Client: The target is mitochondrial medium-chain specific acyl-CoA dehydrogenase.

Its sequence is: MYERVESWVEGPGERWAERIEASGTVPEELWTELNDHGFLRVAAPREYGGLGLGFTRWMELMEVFSRSHGSIRMIVHVCNGIWRSLDGHATDDQRKRFVVPAVNGELKIAFTLTEPDNGTGADITTSVTREGDTYYLSGRKHLITFGMRCDYYLLAARVAGSTGRDGTVALLVPRHAAGVHAQDSSQTMGVTGTDHATLTFDRTPVPVDHRIGAEGDGLEIFLGGFLTPSRISVAMSCVGLAERAQRLALEYARRRVTFGKKLAERQAIQFMLAENATEIEAARQLVLHAARSCESGAEDASMKSSMAKMHAVTMLTSVTDKALQIHGGRGYWKDHPMERVYRDARAQRFEEGTNEVQKAVVFRELLRGTAPAAAGAGR

The starting minibinder is: SRAEELQARWDELDFQFMTLAEKAKILMRMLQAAGGNDPELKRELQEVFEAMESATQQMYAVLAELVQQ

The predicted pose of the binder on its target:
Amino acid sequence: MYERVESWVEGPGERWAERIEASGTVPEELWTELNDHGFLRVAAPREYGGLGLGFTRWMELMEVFSRSHGSIRMIVHVCNGIWRSLDGHATDDQRKRFVVPAVNGELKIAFTLTEPDNGTGADITTSVTREGDTYYLSGRKHLITFGMRCDYYLLAARVAGSTGRDGTVALLVPRHAAGVHAQDSSQTMGVTGTDHATLTFDRTPVPVDHRIGAEGDGLEIFLGGFLTPSRISVAMSCVGLAERAQRLALEYARRRVTFGKKLAERQAIQFMLAENATEIEAARQLVLHAARSCESGAEDASMKSSMAKMHAVTMLTSVTDKALQIHGGRGYWKDHPMERVYRDARAQRFEEGTNEVQKAVVFRELLRGTAPAAAGAGR
Amino acid sequence: SRAEELQARWDELDFQFMTLAEKAKILMRMLQAAGGNDPELKRELQEVFEAMESATQQMYAVLAELVQQ
């Protein structure tokens, strides 16, 4: 599998990347090709038709996919993850109707959580009222990835009048149900290839048997088993993107001549490339260690995942800045792979805003390791 | 227990922060494609940054109380 993924990413994957950048769209033929290779169901259970790879093995493949175009990475990421939100809560009927077809590439399901309101906490305001066996859904969702091309929205809503976690529900809403209005928010961009829909629901009827889990389970379905693996996956995507930047920089340095010498013959360039290689390897090993710890249920998996994320984001910034510097003016040209890689890396640098929180998490775990035994007869 | 309540609150805030960070990444790509001069995208991105900062401050408060449990 690893060699098949790597060969595909370096060959067909790069040709698809050129088509996506030129057209500004992701062709349906790319989805079909990824599905035919089994790349959309690597992590899914064998009982659903998936390949059943464990989380650590999936992270090794995620690195390789993360060297490809950002839209290819997004497709593979979403399809290998969406079943996790359904699996623990879907009925047998719902598994047959939704989970199995989704894993086998027969349905596209869009993860539909984000709202225009940027308030604090899990303040979802999209709401339902129930009349018999039908929910009536009203509200707005914002920048929903693949929201223009999915068959269903896996949508977080709230029972009207409820507050907090216990009022949340998860619904599979048909894309073309009555009262669903979808608008492609990325049509003015033309460069991502991935659509991001703004959705409005106007008393959209949704059958109660499309509810995943129970009323009150909504937030857990979106969180359950997903949050810690997601942090590790973000860290691995940084490793893969940085590795791609490093490979482009080395290739360029080996052929570019300035002032009578190849860039690769200059010590400053050699040292930057060596530093990048070291930083990437350190981040890769830290992320894989976090992945193994998460998979085994180790007590310190939370700390390891926070350490891995912090380091991977910082490493990505350092590596891609050096890789762009090595390319000089050519790294800014729109048709150069490095320009695309740098754009994607710049967007991911927003994860730096969480580094202060992750540092606090690491420190809390360090204190836990040094705290005196709490037994004592008095407390 | 109170520790379990705080852990659940932490998980909700961490998930919300992750969602906001993803929204910021999308908005930044849109702004870059628009040449960095779309006032509406700039305003929306600023609002997301403010929400991310507020979520971070709430997470610090939860973490501070968790240390005492």
């Amino acid at each position: 599998m690893y060699e098949r993924v790597e060969s595909w990413v370096e060959g067909p994957g790069e040709r698809w990347a050129e088509r996506i950048e030129a057209s500004g769209t992701v062709p349906e033929e790319l989805w079909t090709e990824l599905n035919d290779h089994g790349f959309l169901r690597v992590a899914a259970p064998r009982e659903y038709g998936g390949l059943g790879l464990g989380f650590t093995r999936w992270m090794e493949l995620m690195e390789v996919f993360s060297r490809s175009h950002g839209s290819i990475r997004m497709i593979v990421h979403v399809c290998n993850g969406i079943w996790r939100s359904l699996d623990g809560h879907a009925t047998d009927d719902q598994r047959k109707r939704f989970v199995v077809p989704a894993v086998n590439g027969e349905l596209k399901i869009a993860f539909t959580l984000t709202e225009p309101d940027n308030g604090t906490g899990a303040d979802i305001t999209t709401s339902v009222t129930r009349e018999g066996d039908t929910y009536y859904l009203s509200g707005r969702k914002h920048l929903i990835t693949f929201g223009m091309r999915c068959d269903y929205y896996l949508l977080a809503a709230r029972v009207a009048g409820s507050t907090g976690r216990d009022g949340t529900v998860a619904l599979l809403v048909p894309r073309h149900a009555a009262g669903v209005h979808a608008q492609d928010s990325s049509q003015t961009m033309g460069v991502t290839g991935t659509d991001h829909a703004t959705l409005t629901f106007d008393r959209t009827p949704v059958p109660v048997d499309h509810r995943i889990g129970a009323e009150g389970d909504g937030l857990e379905i979106f969180l359950g088993g997903f949050l810690t693996p997601s942090r590790i996956s973000v860290a691995m995507s940084c490793v893969g993107l940085a590795e791609r930047a490093q490979r482009l920089a080395l290739e360029y340095a080996r052929r570019r001549v300035t002032f009578g010498k190849k860039l690769a013959e200059r010590q400053a360039i050699q040292f930057m490339l060596a530093e990048n290689a070291t930083e990437i390897e350190a981040a890769r090993q830290l992320v894989l260690h976090a992945a193994r710890s998460c998979e085994s249920g180790a007590e310190d998996a939370s700390m390891k995942s926070s350490m891995a994320k912090m380091h991977a984001v910082t490493m990505l910034t350092s590596v891609t800045d050096k890789a762009l510097q090595i390319h000089g003016g050519r790294g800014y040209w729109k048709d150069h792979p490095m320009e695309r890689v740098y754009r994607d890396a710049r967007a991911q640098r927003f994860e730096e805003g969480t580094n202060e929180v992750q540092k606090a998490v690491v420190f809390r775990e360090l204190l836990r390791g040094t705290a005196p035994a709490a037994a004592g007869a008095g407390r | 227990s109170r520790a379990e309540e705080l852990q659940a609150r932490w998980d909700e805030l961490d998930f919300q922060f992750m969602t906001l960070a993803e929204k910021a990444k999308i908005l930044m790509r849109m702004l870059q494609a628009a040449g960095g001069n779309d006032p509406e995208l700039k305003r929306e991105l600023q609002e997301v940054f403010e929400a991310m900062e507020s979520a971070t401050q709430q997470m610090y408060a939860v973490l501070a109380e968790l240390v005492q449990q």

Consultant: Every structure and binding outcome here comes from computation, not experiment.

Client: What does Met30→Gln do in the binder's first helix?

Consultant: It is predicted to be harmful. Met30 nestles among the target's Leu143, Ser185, Ser186, Met189 and His196, a partly greasy patch that may suit a polar amide less well. The variant cannot be placed reliably, so its contacts are unknown. The starting design remains the parent sequence.

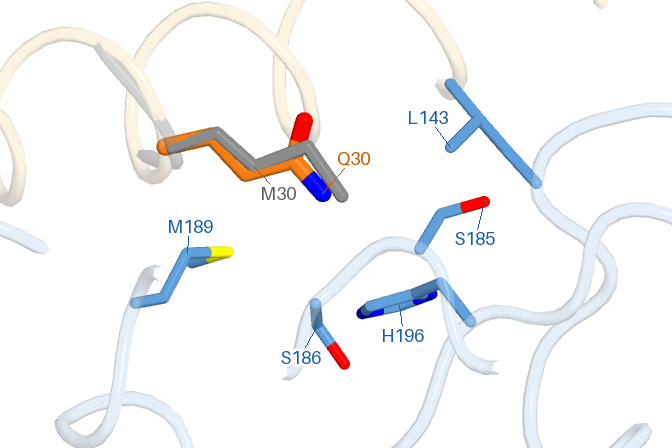
Met30→Gln is overlaid on the parent's pose, with the old side chain gray, the new one orange, and target residues including Leu143, Met189 and His196 blue. Throughout, dashed lines are the polar contacts of just the one model drawn; a bond that most other predictions lack is treated as absent in the text.

Client: And reversing a charge on that helix with Glu22→Lys?

Consultant: Predicted affinity is lower. Glu22 only grazes the target's Met74, and the variant has no dependable binding geometry, so the contacts do not explain the loss. Glu22 stays.

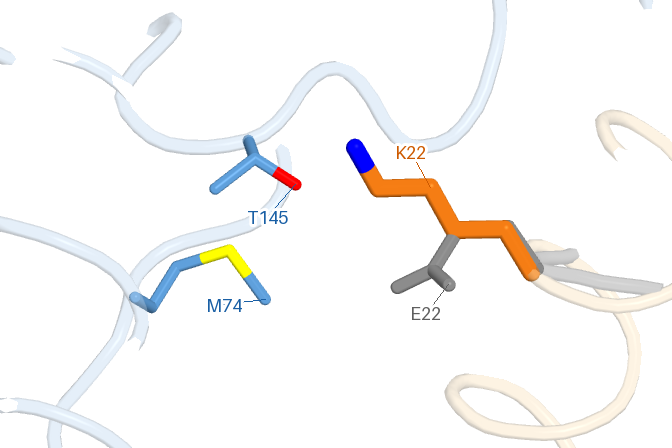
Glu22→Lys is overlaid on the parent's pose near target Met74 and Thr145.

Client: What about Lys23→Met next door?

Consultant: This variant is a poorer predicted binder. Lys23 hydrogen-bonds to the target's Asn118 and Glu115 backbone while resting against His142 and Leu143. Methionine's side chain cannot donate those bonds, a plausible cause, although the variant's placement is uncertain. Lysine is retained.

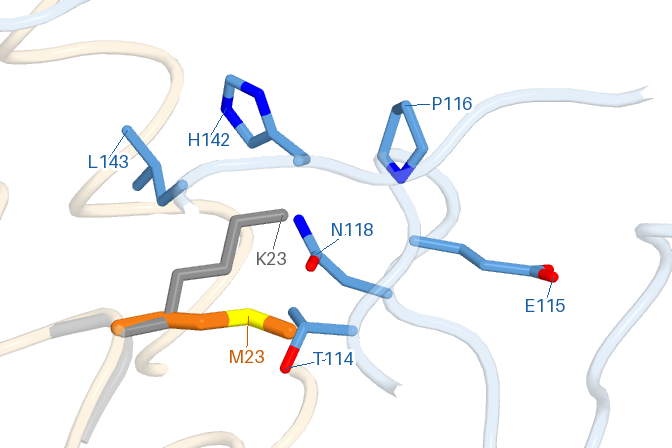
Lys23→Met is overlaid on the parent's pose beside target Glu115, Asn118, His142 and Leu143.

Client: How does Phe17→Tyr fare, also in the first helix?

Consultant: Predicted affinity is much higher. Phenylalanine lies against the target's Thr354, while tyrosine reaches Val357 too. Elsewhere, binder Asp11 gains a salt bridge to target Arg364, binder Thr19 shifts from target Thr114 to Thr120, and binder Glu22 approaches the like-charged target Glu351. The added hydroxyl shows no hydrogen bond to the target, so the benefit may come from broader packing and the new salt bridge. This becomes the parent sequence.

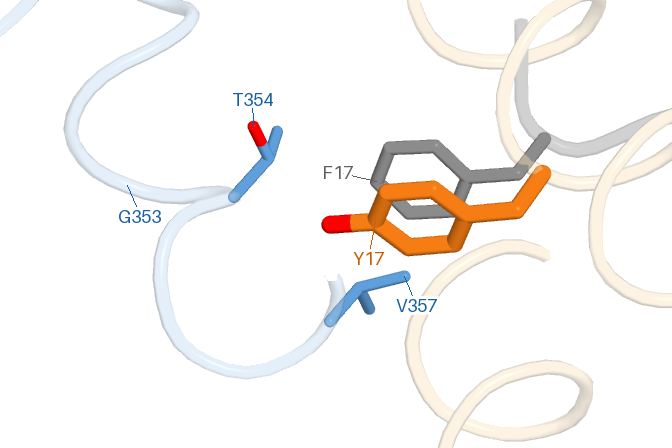
Phe17→Tyr is shown with target Gly353, Thr354 and Val357.

Client: What happens with Gln7→Asn, earlier in that helix?

Consultant: The predicted effect is positive. Both amides hydrogen-bond to the target's Arg364, and binder Leu66 loses its packing against that arginine. The shorter side chain might hold the bond at less cost in flexibility, but the contacts offer no clear explanation. Asn7 joins Tyr17 in the parent sequence.

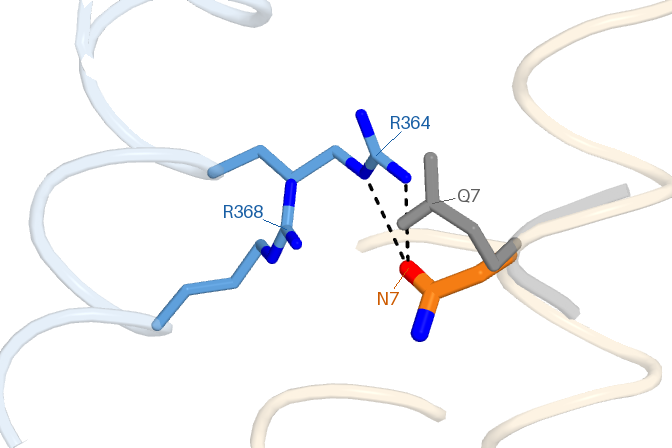
Gln7→Asn appears beside target Arg364 and Arg368.

Client: Back at position 23, what does Lys23→Arg do?

Consultant: Predicted affinity is about the same. Arginine preserves the hydrogen bonds to the target's Asn118 and Glu115 backbone, still touches Leu143, and hydrogen-bonds to Thr114, where lysine only packs. Together with the methionine result, this suggests a preference for a positively charged hydrogen-bond donor. The parent sequence keeps lysine.

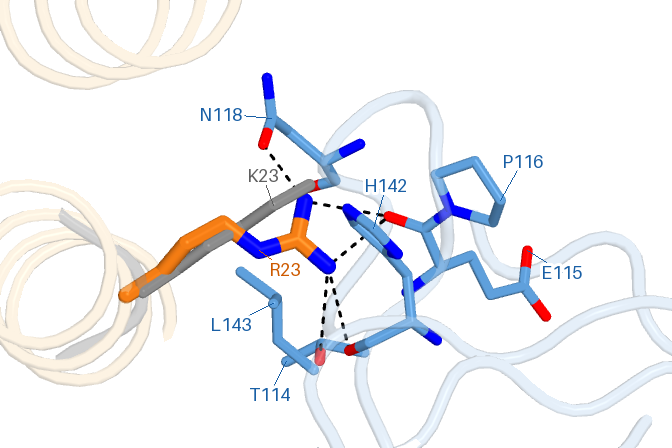
Lys23→Arg is drawn among target Thr114, Glu115, Asn118 and Leu143.

Client: And Leu27→Val, one helical turn along?

Consultant: It is predicted to be harmless, though no improvement. Leucine leans on the target's Leu143, which the shorter valine hardly reaches, while binder Ala51 gains contact with target Asn118. Close packing at position 27 therefore seems dispensable. The mutation is not carried forward.

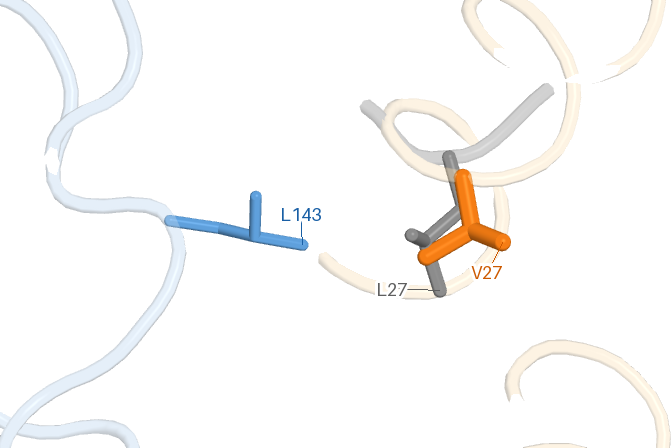
Leu27→Val is shown next to target Leu143.

Client: In the binder's second helix, what about Val48→Thr?

Consultant: The predicted effect is neutral. Either side chain only skims the target's Asn118, which may be why added polarity matters little. Binder Ala51 gains contact with that asparagine, while binder Lys23 loses its contact with target Thr114 and its bond to the target's Glu115 backbone. Val48 remains.

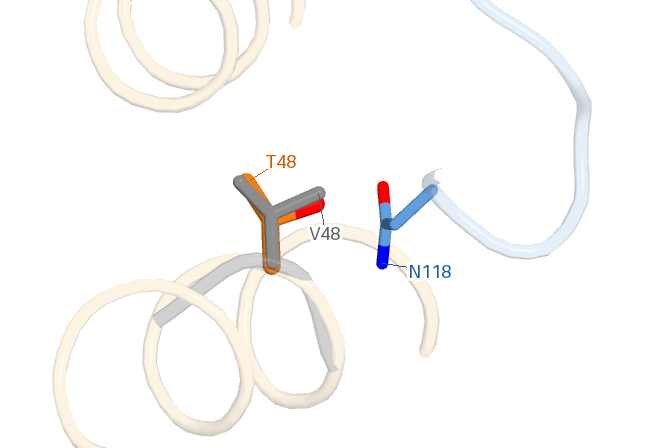
Val48→Thr appears near target Asn118.

Client: How does Leu66→Tyr compare, near the end of that helix?

Consultant: It leaves predicted affinity essentially unchanged. In the parent, Leu66 just brushes the target's Arg364, whereas tyrosine lies against Leu367 and Arg368. Extra contact here apparently brings no net benefit, and leucine is kept.

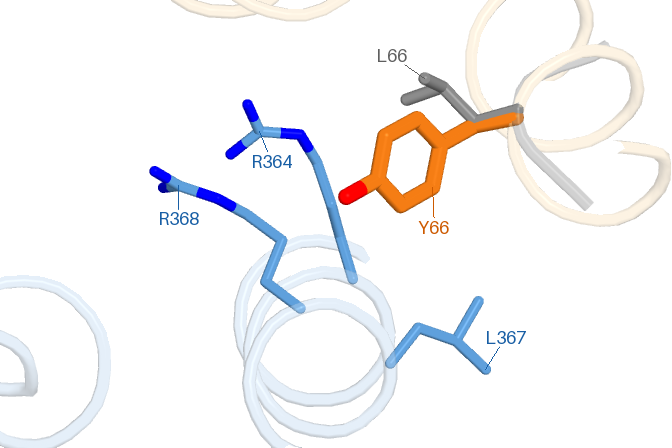
Leu66→Tyr is drawn with target Arg364, Leu367 and Arg368.

Client: What does Lys25→Tyr do in the first helix?

Consultant: It is expected to reduce affinity. Both residues contact the target's Ala347, Phe350 and Glu351, but tyrosine trades the salt bridge with Glu351 for a hydrogen bond to target Arg73. Binder Asp14 and Phe15 also lose packing against target Leu227, and Phe15 against target Phe226. These losses seem to outweigh the gains, which include hydrogen bonds from binder Tyr17 to target Thr354. Lys25 stays.

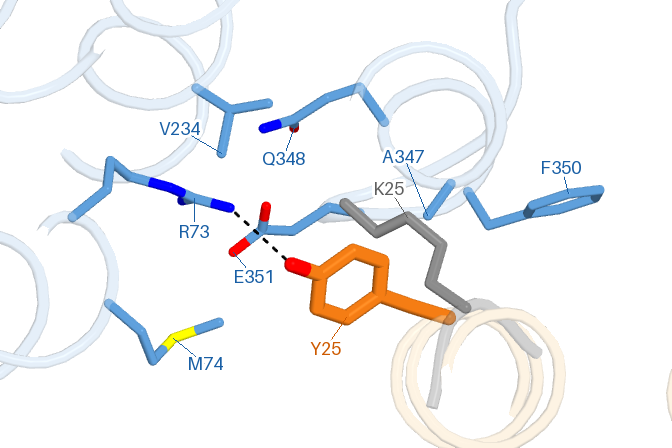
Lys25→Tyr is shown among target Arg73, Ala347, Phe350 and Glu351.

Client: And Ala21→Trp, a turn earlier?

Consultant: The result is a poorer predicted binder. Alanine scarcely meets the target's Phe350, Glu351 and Thr354, while tryptophan presses against them and hydrogen-bonds to Glu351. Binder Tyr60 gains contacts too. However, binder Phe15, Ala24 and Lys25 lose their packing with target Phe226, Phe350 and Ala347, respectively. The bulky ring may disturb how the helix sits, and the parent sequence retains alanine.

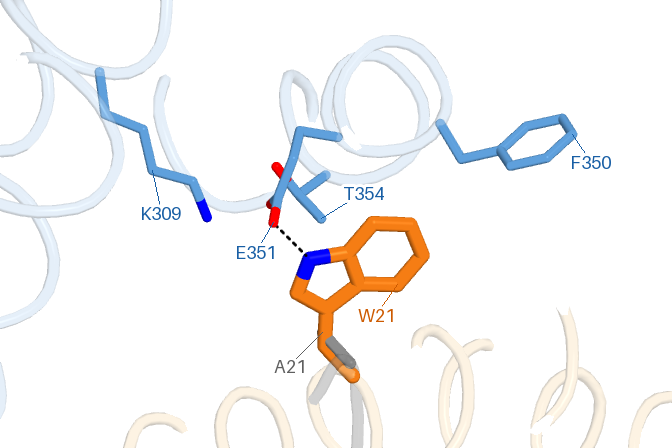
Ala21→Trp appears with target Lys309, Phe350, Glu351 and Thr354.

Client: What about Trp10→Phe on the same helix?

Consultant: This mutation is predicted to be helpful. Both rings rest against the target's Ala360, Val361 and Arg364. Binder Val67 gains contact with target Leu367, while binder Leu41 loses contact with target Met189. The smaller ring may let the neighboring helix settle differently, though the unchanged local contacts leave the cause unclear. Phe10 enters the parent sequence.

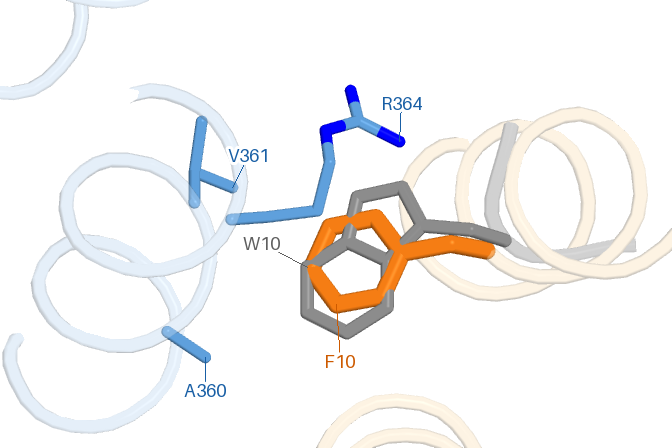
Trp10→Phe is drawn beside target Ala360, Val361 and Arg364.

Client: How does Asp14→Met fare, a turn further on?

Consultant: The predicted effect is negative. Aspartate forms a salt bridge with the target's Arg231 and touches Leu227, and methionine gives up both for contact with Val357. Binder Phe15 and Thr19 lose packing with target Leu227 and Thr120, respectively. Binder Tyr17 swaps packing against target Thr354 for hydrogen bonds and reaches target Gly353, apparently too little to offset the lost charge pair and packing. Asp14 is kept.

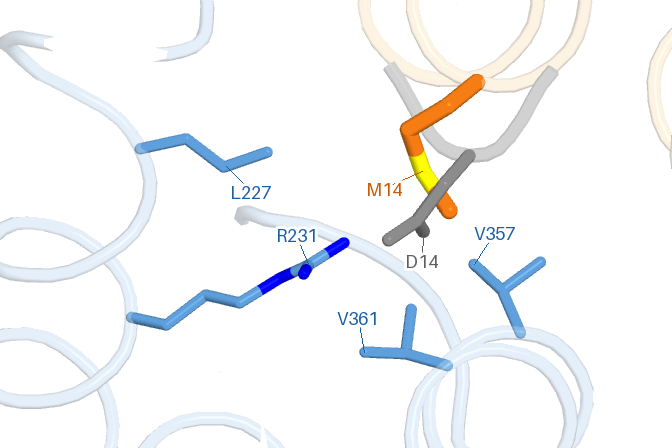
Asp14→Met is shown with target Leu227, Arg231, Val357 and Val361.

Client: Which design is best overall?

Consultant: The one combining Phe17→Tyr, Gln7→Asn and Trp10→Phe, a far better predicted binder than the start.

Its sequence is: SRAEELNARFDELDFQYMTLAEKAKILMRMLQAAGGNDPELKRELQEVFEAMESATQQMYAVLAELVQQ

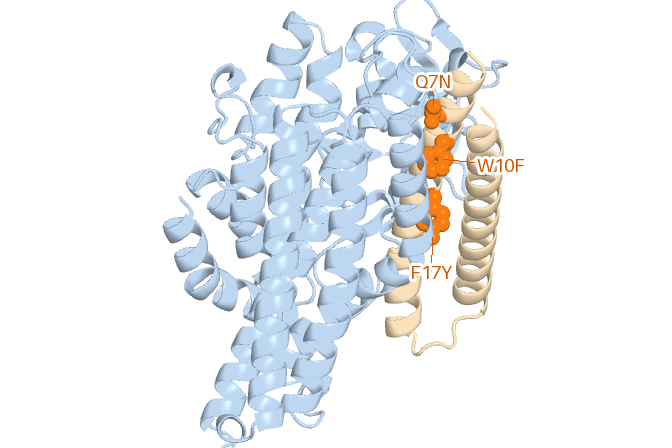
The whole final complex shows the target in pale blue and the binder in pale orange, with Asn7, Phe10 and Tyr17 as orange spheres.

Client: So what does this target want from a binder?

Consultant: The predictions favor a first helix with well-sized aromatic rings: phenylalanine at 10 against target Ala360 and Val361, tyrosine at 17 against target Thr354 and Val357, and, although never varied, Phe15 in the hydrophobic patch around target Phe226 and Leu227. Methionine suits position 30, beside target Leu143. The second helix adds hydrophobic support through Phe49, Met59, Leu63 and Val67.

They also favor matched polar partners: binder Asn7 and Asp11 with target Arg364, binder Asp14 with target Arg231, binder Lys25 with target Glu351, and lysine or arginine at 23 for the target's Asn118 and Glu115 backbone. Positions 27, 48 and 66 tolerate the mutations tried without benefiting.

The predictions argue against uncharged replacements like those tried at 14, 23 and 25, lysine at 22, glutamine at 30 and a bulky ring at 21. New contacts appear to be a poor trade when they cost a salt bridge or loosen the packing around binder Phe15.